The binder covers a largely helical surface of the regulatory protein RecX from Parasphingorhabdus, where basic side chains lie among aromatic and aliphatic ones. The binder is an 82-residue miniprotein.

Target sequence: MKRLAIRYVERYATSRKKLAVYLHRKIAEREWQDTDPPAVEELVERMASLGYIDDALYAQNKASSLNRRGYGTRRVAHALYQAGIGEADAREAFQISESNSWIAADKFARKRRIGPYAETEQEADICRKQLQAFLRAGHDFDVASRFVFAKPGEEIIAEEQHWQNE

Starting binder: MKSLFEKVQESTPQSQVEWLLVDIKGDGKDDIKTNYENIKKKLTPKQAKKLKKIYDLYEKGGKKALKEIKKAAKDLIEDINQ

Computed backbone of the complex, before any changes:
Amino acid sequence: MKRLAIRYVERYATSRKKLAVYLHRKIAEREWQDTDPPAVEELVERMASLGYIDDALYAQNKASSLNRRGYGTRRVAHALYQAGIGEADAREAFQISESNSWIAADKFARKRRIGPYAETEQEADICRKQLQAFLRAGHDFDVASRFVFAKPGEEIIAEEQHWQNE
Amino acid sequence: MKSLFEKVQESTPQSQVEWLLVDIKGDGKDDIKTNYENIKKKLTPKQAKKLKKIYDLYEKGGKKALKEIKKAAKDLIEDINQ
């Protein structure tokens, strides 16, 4: 069991839950045939205490990576939830993602030539589809609509995003 | 006011399949495996078989199998919504 855990953490940046899921799967595949069931949670906590796992650091890196790829805060939240990150460990990652929300939406719009980056103004049907694409990528509705309904070449100002949300 | 995690917990199996497609498009191998295992727990055996097809297509063809994966995902989502 310890050998599997070390191999996994050497290969992947991970969280406590992701390592636990991996180890439980290996037990279920009958790679552990002896009568002493492994203490998965104890091993995971030991790996964390030795510095192989840091849920807060994992969360911060994941948030930055997703935002750089044009994904919004709801996509970050989904990824951290699935990785089993607790609310305390996710706090800094959510602050990073909130501060990057405008930059991430801008990258999404650029890749898809939406709003400011479109060749021409789009019809309402297309704008609705573009808005849904932003929402599926995890962007907030208010941020997404500012990009979708901006005219080609329009400069989008992010100051409302900073202090006026919620 | 609900936290972001509370909103994710309320997500439907359909929404989670759609998020899995986002992970596949991004080619996040480790995230895809974890998300597959988590979604599987919320599905009927029939639906889990359909989810496995999506995962197997990704394992064989990676991001290049995205067209086939999207078709299999639509089939799964239709079954979920019955």

All structures and binding effects here are predictions, and none has been measured. Each step places mutations in the template, meaning the best design so far. Mutated residues always belong to the binder, and the partners they touch to the target.

## Step 1: K33F/T34L

Both mutations lie in helix 3. The starting binder has no reliable placement on RecX, so the old contacts are unknown. When K33F/T34L is introduced, predicted binding improves, and this design becomes the template. F33 rests against V21 and R25, and L34 against K18 and V21. The pair probably gives the binder a hydrophobic foothold, since even lysine and arginine offer nonpolar stems to pack against.

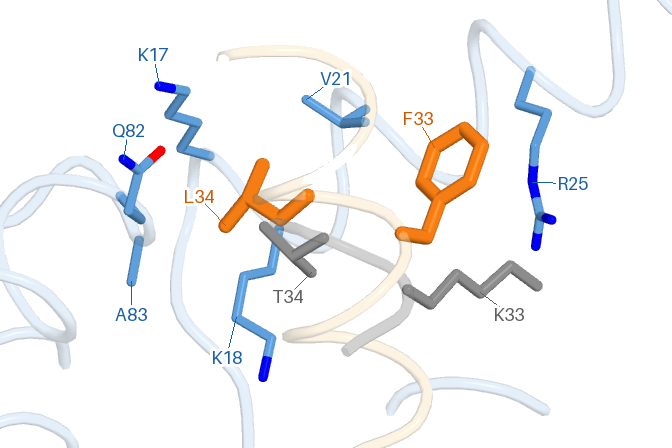
K33F/T34L near target K18, V21 and R25, with old side chains gray, new ones orange and target residues blue. Here and below, any dashes link polar atoms that lie close in one sampled model; a bond that most other predictions lack is treated as absent in the text.

## Step 2: N35A

N35, also in helix 3, leans on Q82. N35A appears strongly favorable to predicted binding and is kept. Alanine only grazes Q82, which releases the binder's N38 and hydrogen bonds to the backbone of the binder's D31 instead. The smaller side chain may let the helix settle more comfortably, and alanine also favors helical structure.

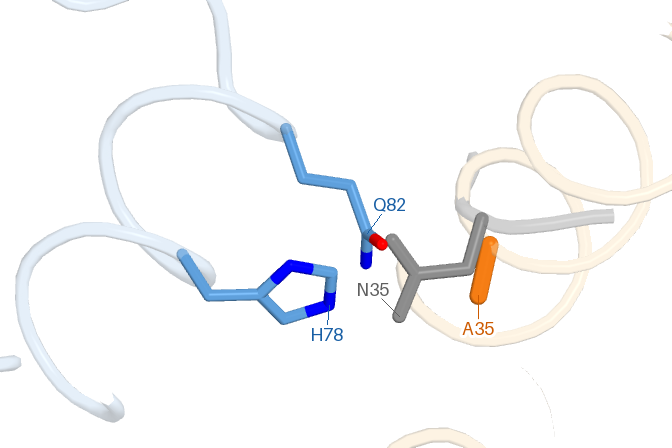
N35A beside target H78 and Q82.

## Step 3: Q9E/Y55E

Q9 in helix 1 packs and hydrogen bonds with Y81, while Y55 in helix 4 hydrogen bonds to R25. In silico, Q9E/Y55E should lower affinity, so the template stands. E9 keeps the packing without the hydrogen bond, and E55 finds no lasting partner. Glutamate may be too short to replace tyrosine here, though either mutation could be responsible.

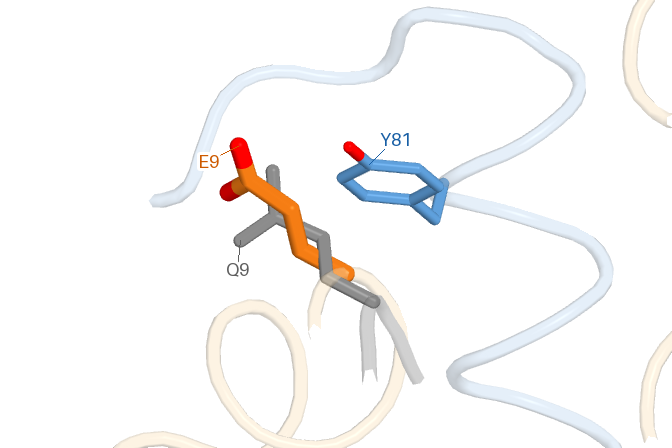
Q9E beside target Y81.

## Step 4: D30N

D30 in helix 3 lies against Y8 and hydrogen bonds to it. Carrying D30N, the binder is predicted to bind worse than the template, and the mutation is dropped. N30 trades Y8 for Y22 and the backbone of K18. Losing a negative charge beside this basic patch may contribute.

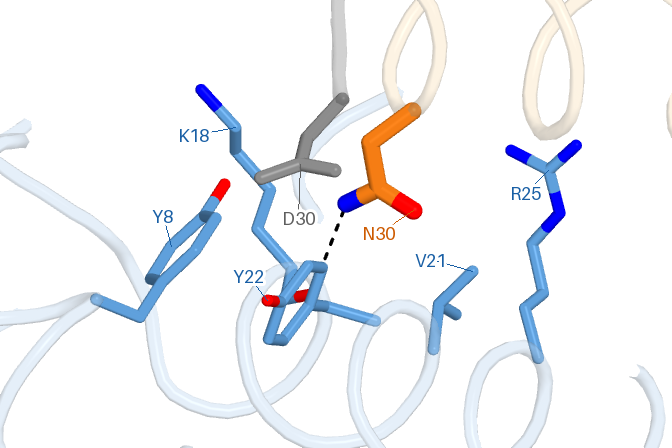
D30N among target Y8, K18 and Y22.

## Step 5: K7Y

K7 in helix 1 has no persistent partner. With K7Y, the modelled binder holds the target about as firmly, and the template is unchanged. Y7 covers T73, R74, A77 and F94, but the binder's S3 loses its hydrogen bond to E87 and its F5 leaves A77. The gains and losses may cancel.

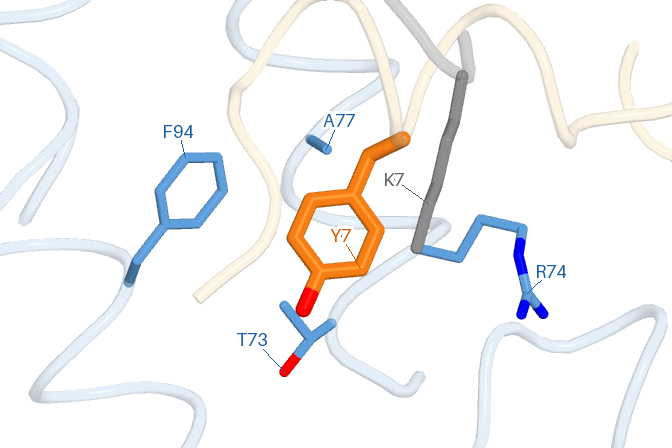
K7Y near target T73, R74, A77 and F94.

## Step 6: F5L/S11Q/S15E

F5 in helix 1 spreads across a patch that includes A77, L80, Y81, I85, A90 and F94. Neither S11, in a loop, nor S15, in helix 2, makes steady contact. Once F5L/S11Q/S15E enters the template, predicted binding improves, and all three are carried forward.

L5 retains A77, L80, Y81, E87 and F94, Q11 brushes H78, and E15 stays free. The binder's D23 gains a hydrogen bond to H78, and its G26 backbone one to R69, while others are lost, including that from the binder's Q9 to Y81. Leucine may seat helix 1 better, but its effect cannot be separated from the other two.

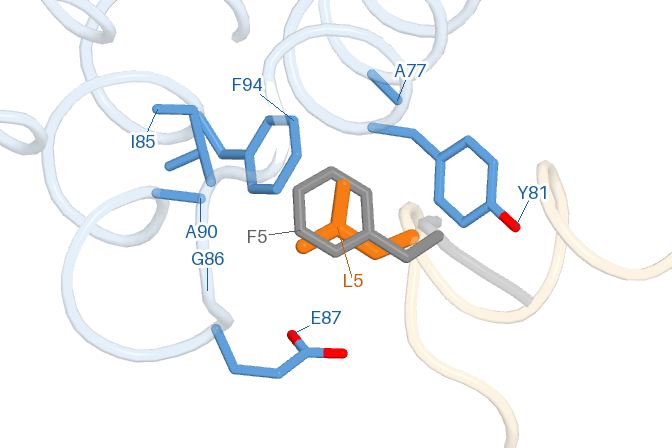
F5L near target A77, Y81, E87 and F94.

## Step 7: L4F

L4 in helix 1 touches T73 and F94. L4F seems highly unfavorable to predicted binding and is discarded. The binder shifts as F4 moves onto A77, L80, Y81, E87, A90 and F94, while its L5 loses L80 and Y81 and its S3 loses E87. The ring appears to compete with its neighbor for one patch.

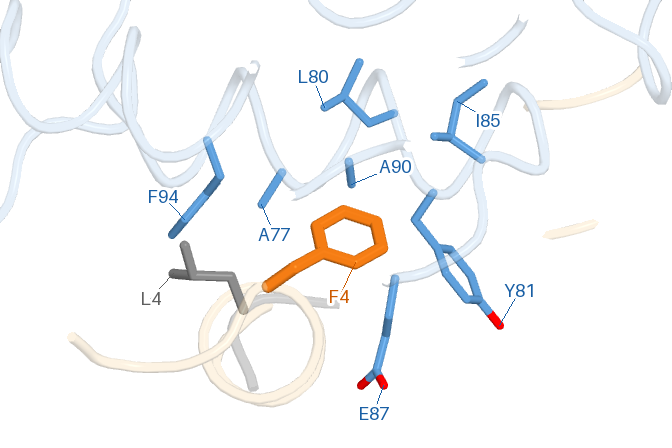
L4F near target A77, L80, Y81 and F94.

## Step 8: Q9M/D31E

Q9 rests on Y81, and D31 in helix 3 forms salt bridges with K18 and K62. By computation, Q9M/D31E should leave affinity much as it is, so the template stays. M9 still packs against Y81, and E31 keeps both bridges, suggesting that charge matters more than length at position 31.

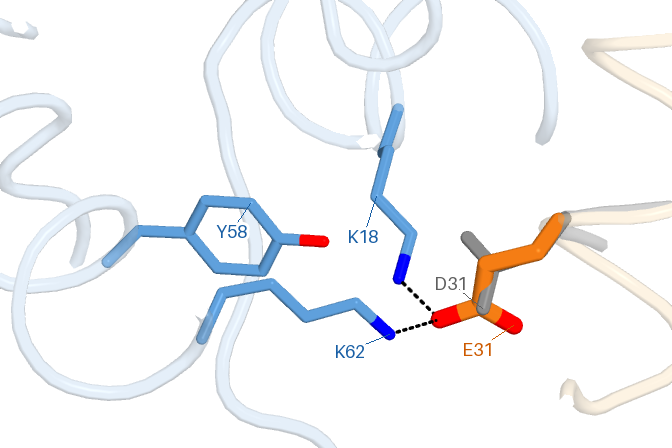
D31E near target K18, Y58 and K62.

## Step 9: K7Y/D30N

In the template, K7 is free and D30 hydrogen bonds to Y8. Bearing K7Y/D30N, the binder is expected to bind less well, and the pair is set aside. Y7 takes up its earlier site and hydrogen bonds to E98, while N30 again leaves Y8. The binder's L5 slips off L80 and Y81. The tyrosine's added contacts apparently fail to cover the losses.

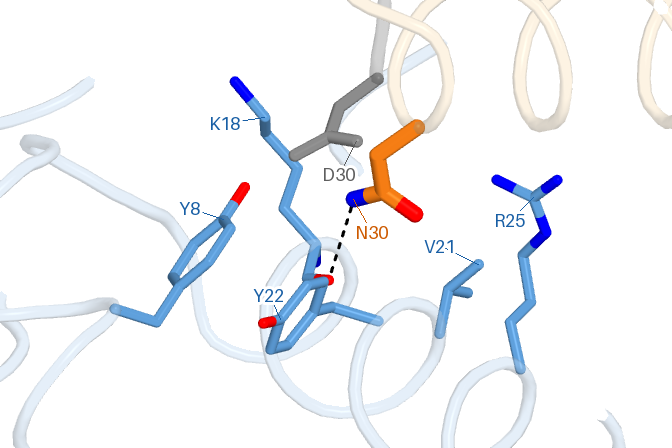
D30N near target Y8, K18 and Y22.

## Step 10: L4F/K7Y/D30N

L4 contacts T73 and F94, K7 has no partner, and D30 bonds to Y8. With L4F/K7Y/D30N, the predicted hold on the target is about as firm as before, and the template remains. In a shifted pose, F4 again displaces the binder's L5, Y7 reaches D140, and N30 bonds to Y8 and the backbones of K18 and Y22. These bonds may compensate. L4F, costly alone, helps relative to step 9, so the effects do not simply add.

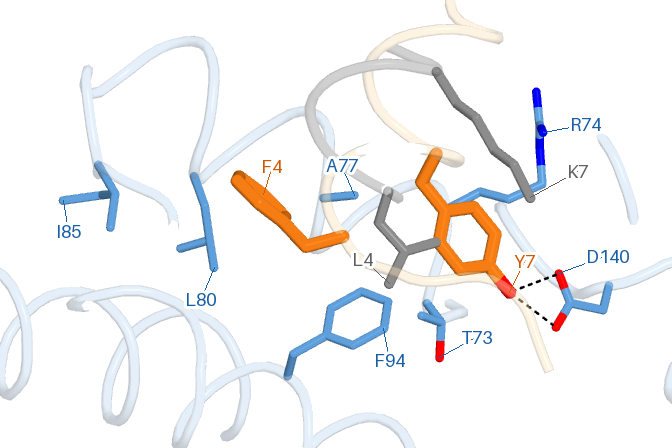
L4F/K7Y near target A77, L80, F94 and D140.

## Step 11: Q9I/E15K

Q9 lies on Y81, and E15 has no steady contact. When Q9I/E15K is introduced, predicted binding weakens, and neither is kept. I9 still touches Y81 and K15 stays free, so direct contacts explain little. A charge reversal near a basic target, or a β-branched residue in a helix, could be the cost.

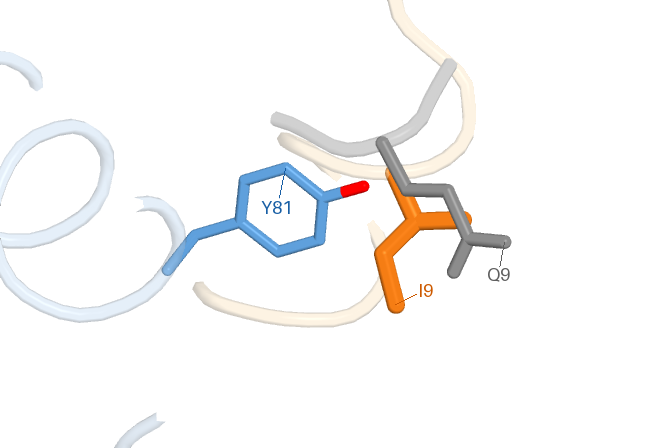
Q9I beside target Y81.

## Step 12: L5K/Q9K

L5 sits on A77, L80, Y81, E87 and F94, with Q9 also on Y81. L5K/Q9K looks very unfavorable to predicted binding and is rejected. K5 retains only Y81, K9 loses contact, and the binder's V8 and D23 both leave H78. The likely reason is that charged lysines suit this largely nonpolar patch poorly.

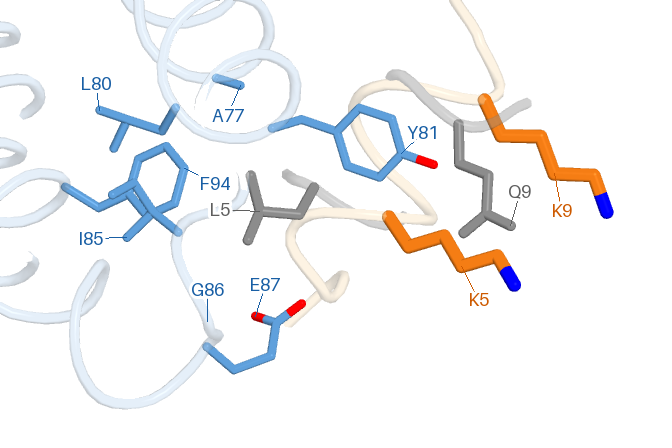
L5K/Q9K near target A77, L80, Y81 and F94.

## Step 13: D23Q/L34S

D23 in helix 2 forms a salt bridge with R75 and a hydrogen bond with H78, while L34 packs against K18 and V21. In silico, D23Q/L34S should lower affinity sharply, so the template is retained. Q23 turns to Q82, S34 merely skims K18 and Q82, and the binder's V22 loses Y71 and R75. A charge pair and a hydrophobic anchor vanish together, and either could account for the drop.

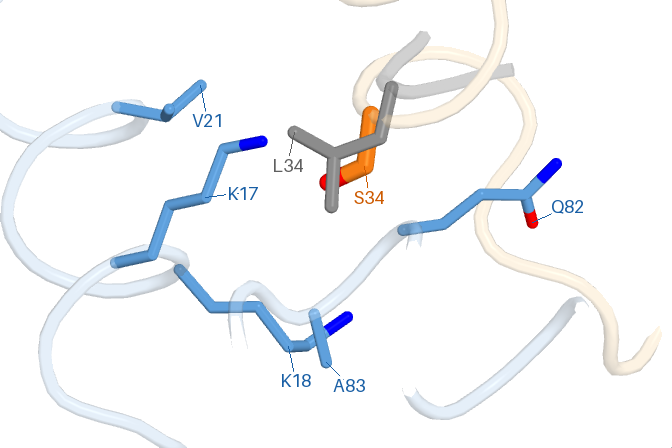
L34S near target K18, V21 and Q82.

## Step 14: K7Y/Q16D/D30N

K7 and Q16, the latter in helix 2, lack steady partners, and D30 bonds to Y8. Carrying K7Y/Q16D/D30N, the binder is predicted to bind much like the template, which stays. The pose shifts, with Y7 and N30 placed roughly as in step 9 and D16 just reaching H78. Q16D seems to offset that step's loss, perhaps by restoring negative charge.

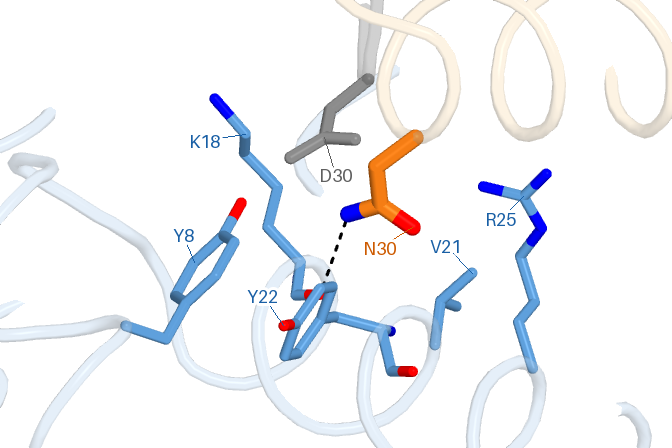
D30N near target Y8, K18 and Y22.

## Step 15: L4F/K7Y/G28L

L4 touches T73 and F94, whereas K7 and the loop residue G28 make no lasting contact. With L4F/K7Y/G28L, the modelled binder holds the target less firmly, and the mutations are not adopted. L28 meets R69 and Y71, and Y7 bonds to E98 and D140, but the pose shifts and F4 again takes L80 and Y81 from the binder's L5. That rearrangement, or the loss of a flexible glycine, may outweigh the gains.

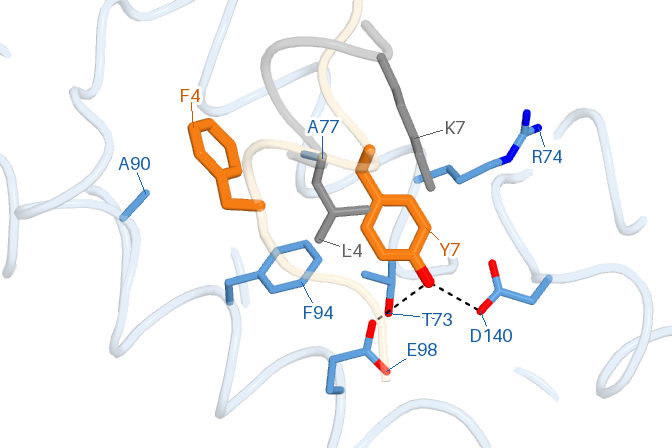
L4F/K7Y near target A77, F94, E98 and D140.

The best design overall comes from step 6 and carries F5L/S11Q/S15E/K33F/T34L/N35A. It has a confidently modelled interface and is predicted to bind far better than the starting binder.

Final binder: MKSLLEKVQEQTPQEQVEWLLVDIKGDGKDDIFLAYENIKKKLTPKQAKKLKKIYDLYEKGGKKALKEIKKAAKDLIEDINQ

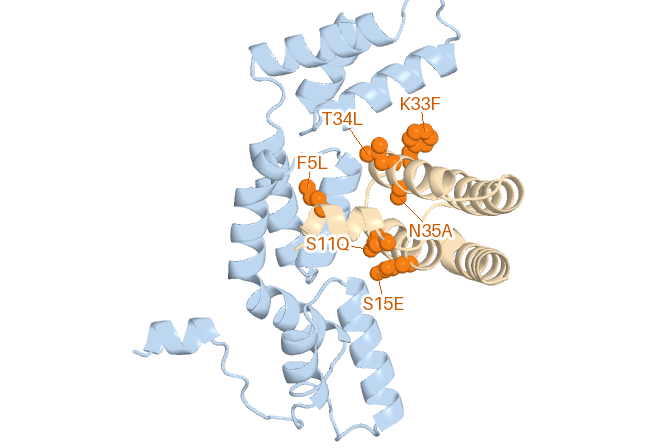
The final complex, with the target pale blue, the binder pale orange and mutated side chains as orange spheres.

The predictions favor a binder with two hydrophobic anchors. Leucines at binder positions 4 and 5, supported by V8, cover the target patch around A77, L80, Y81 and F94. The binder's F33 and L34 surround target V21, with a small residue favored at position 35, facing target Q82.

Between these anchors, the binder's W19 and V22 pack around target R75, and acidic side chains meet the target's basic ones: binder D23 with R75, D27 with R69, and D31 with K18 and K62. The binder's S3, D30 and Y55 add hydrogen bonds to target E87, Y8 and R25.

The predictions argue against lysines at binder positions 5 and 9 together, and against giving up the acid at 23 along with the leucine at 34. Phenylalanine at 4 and asparagine at 30 at best break even in combination, and extra aromatic contact on helix 1 brings no predicted gain when it unseats existing interactions.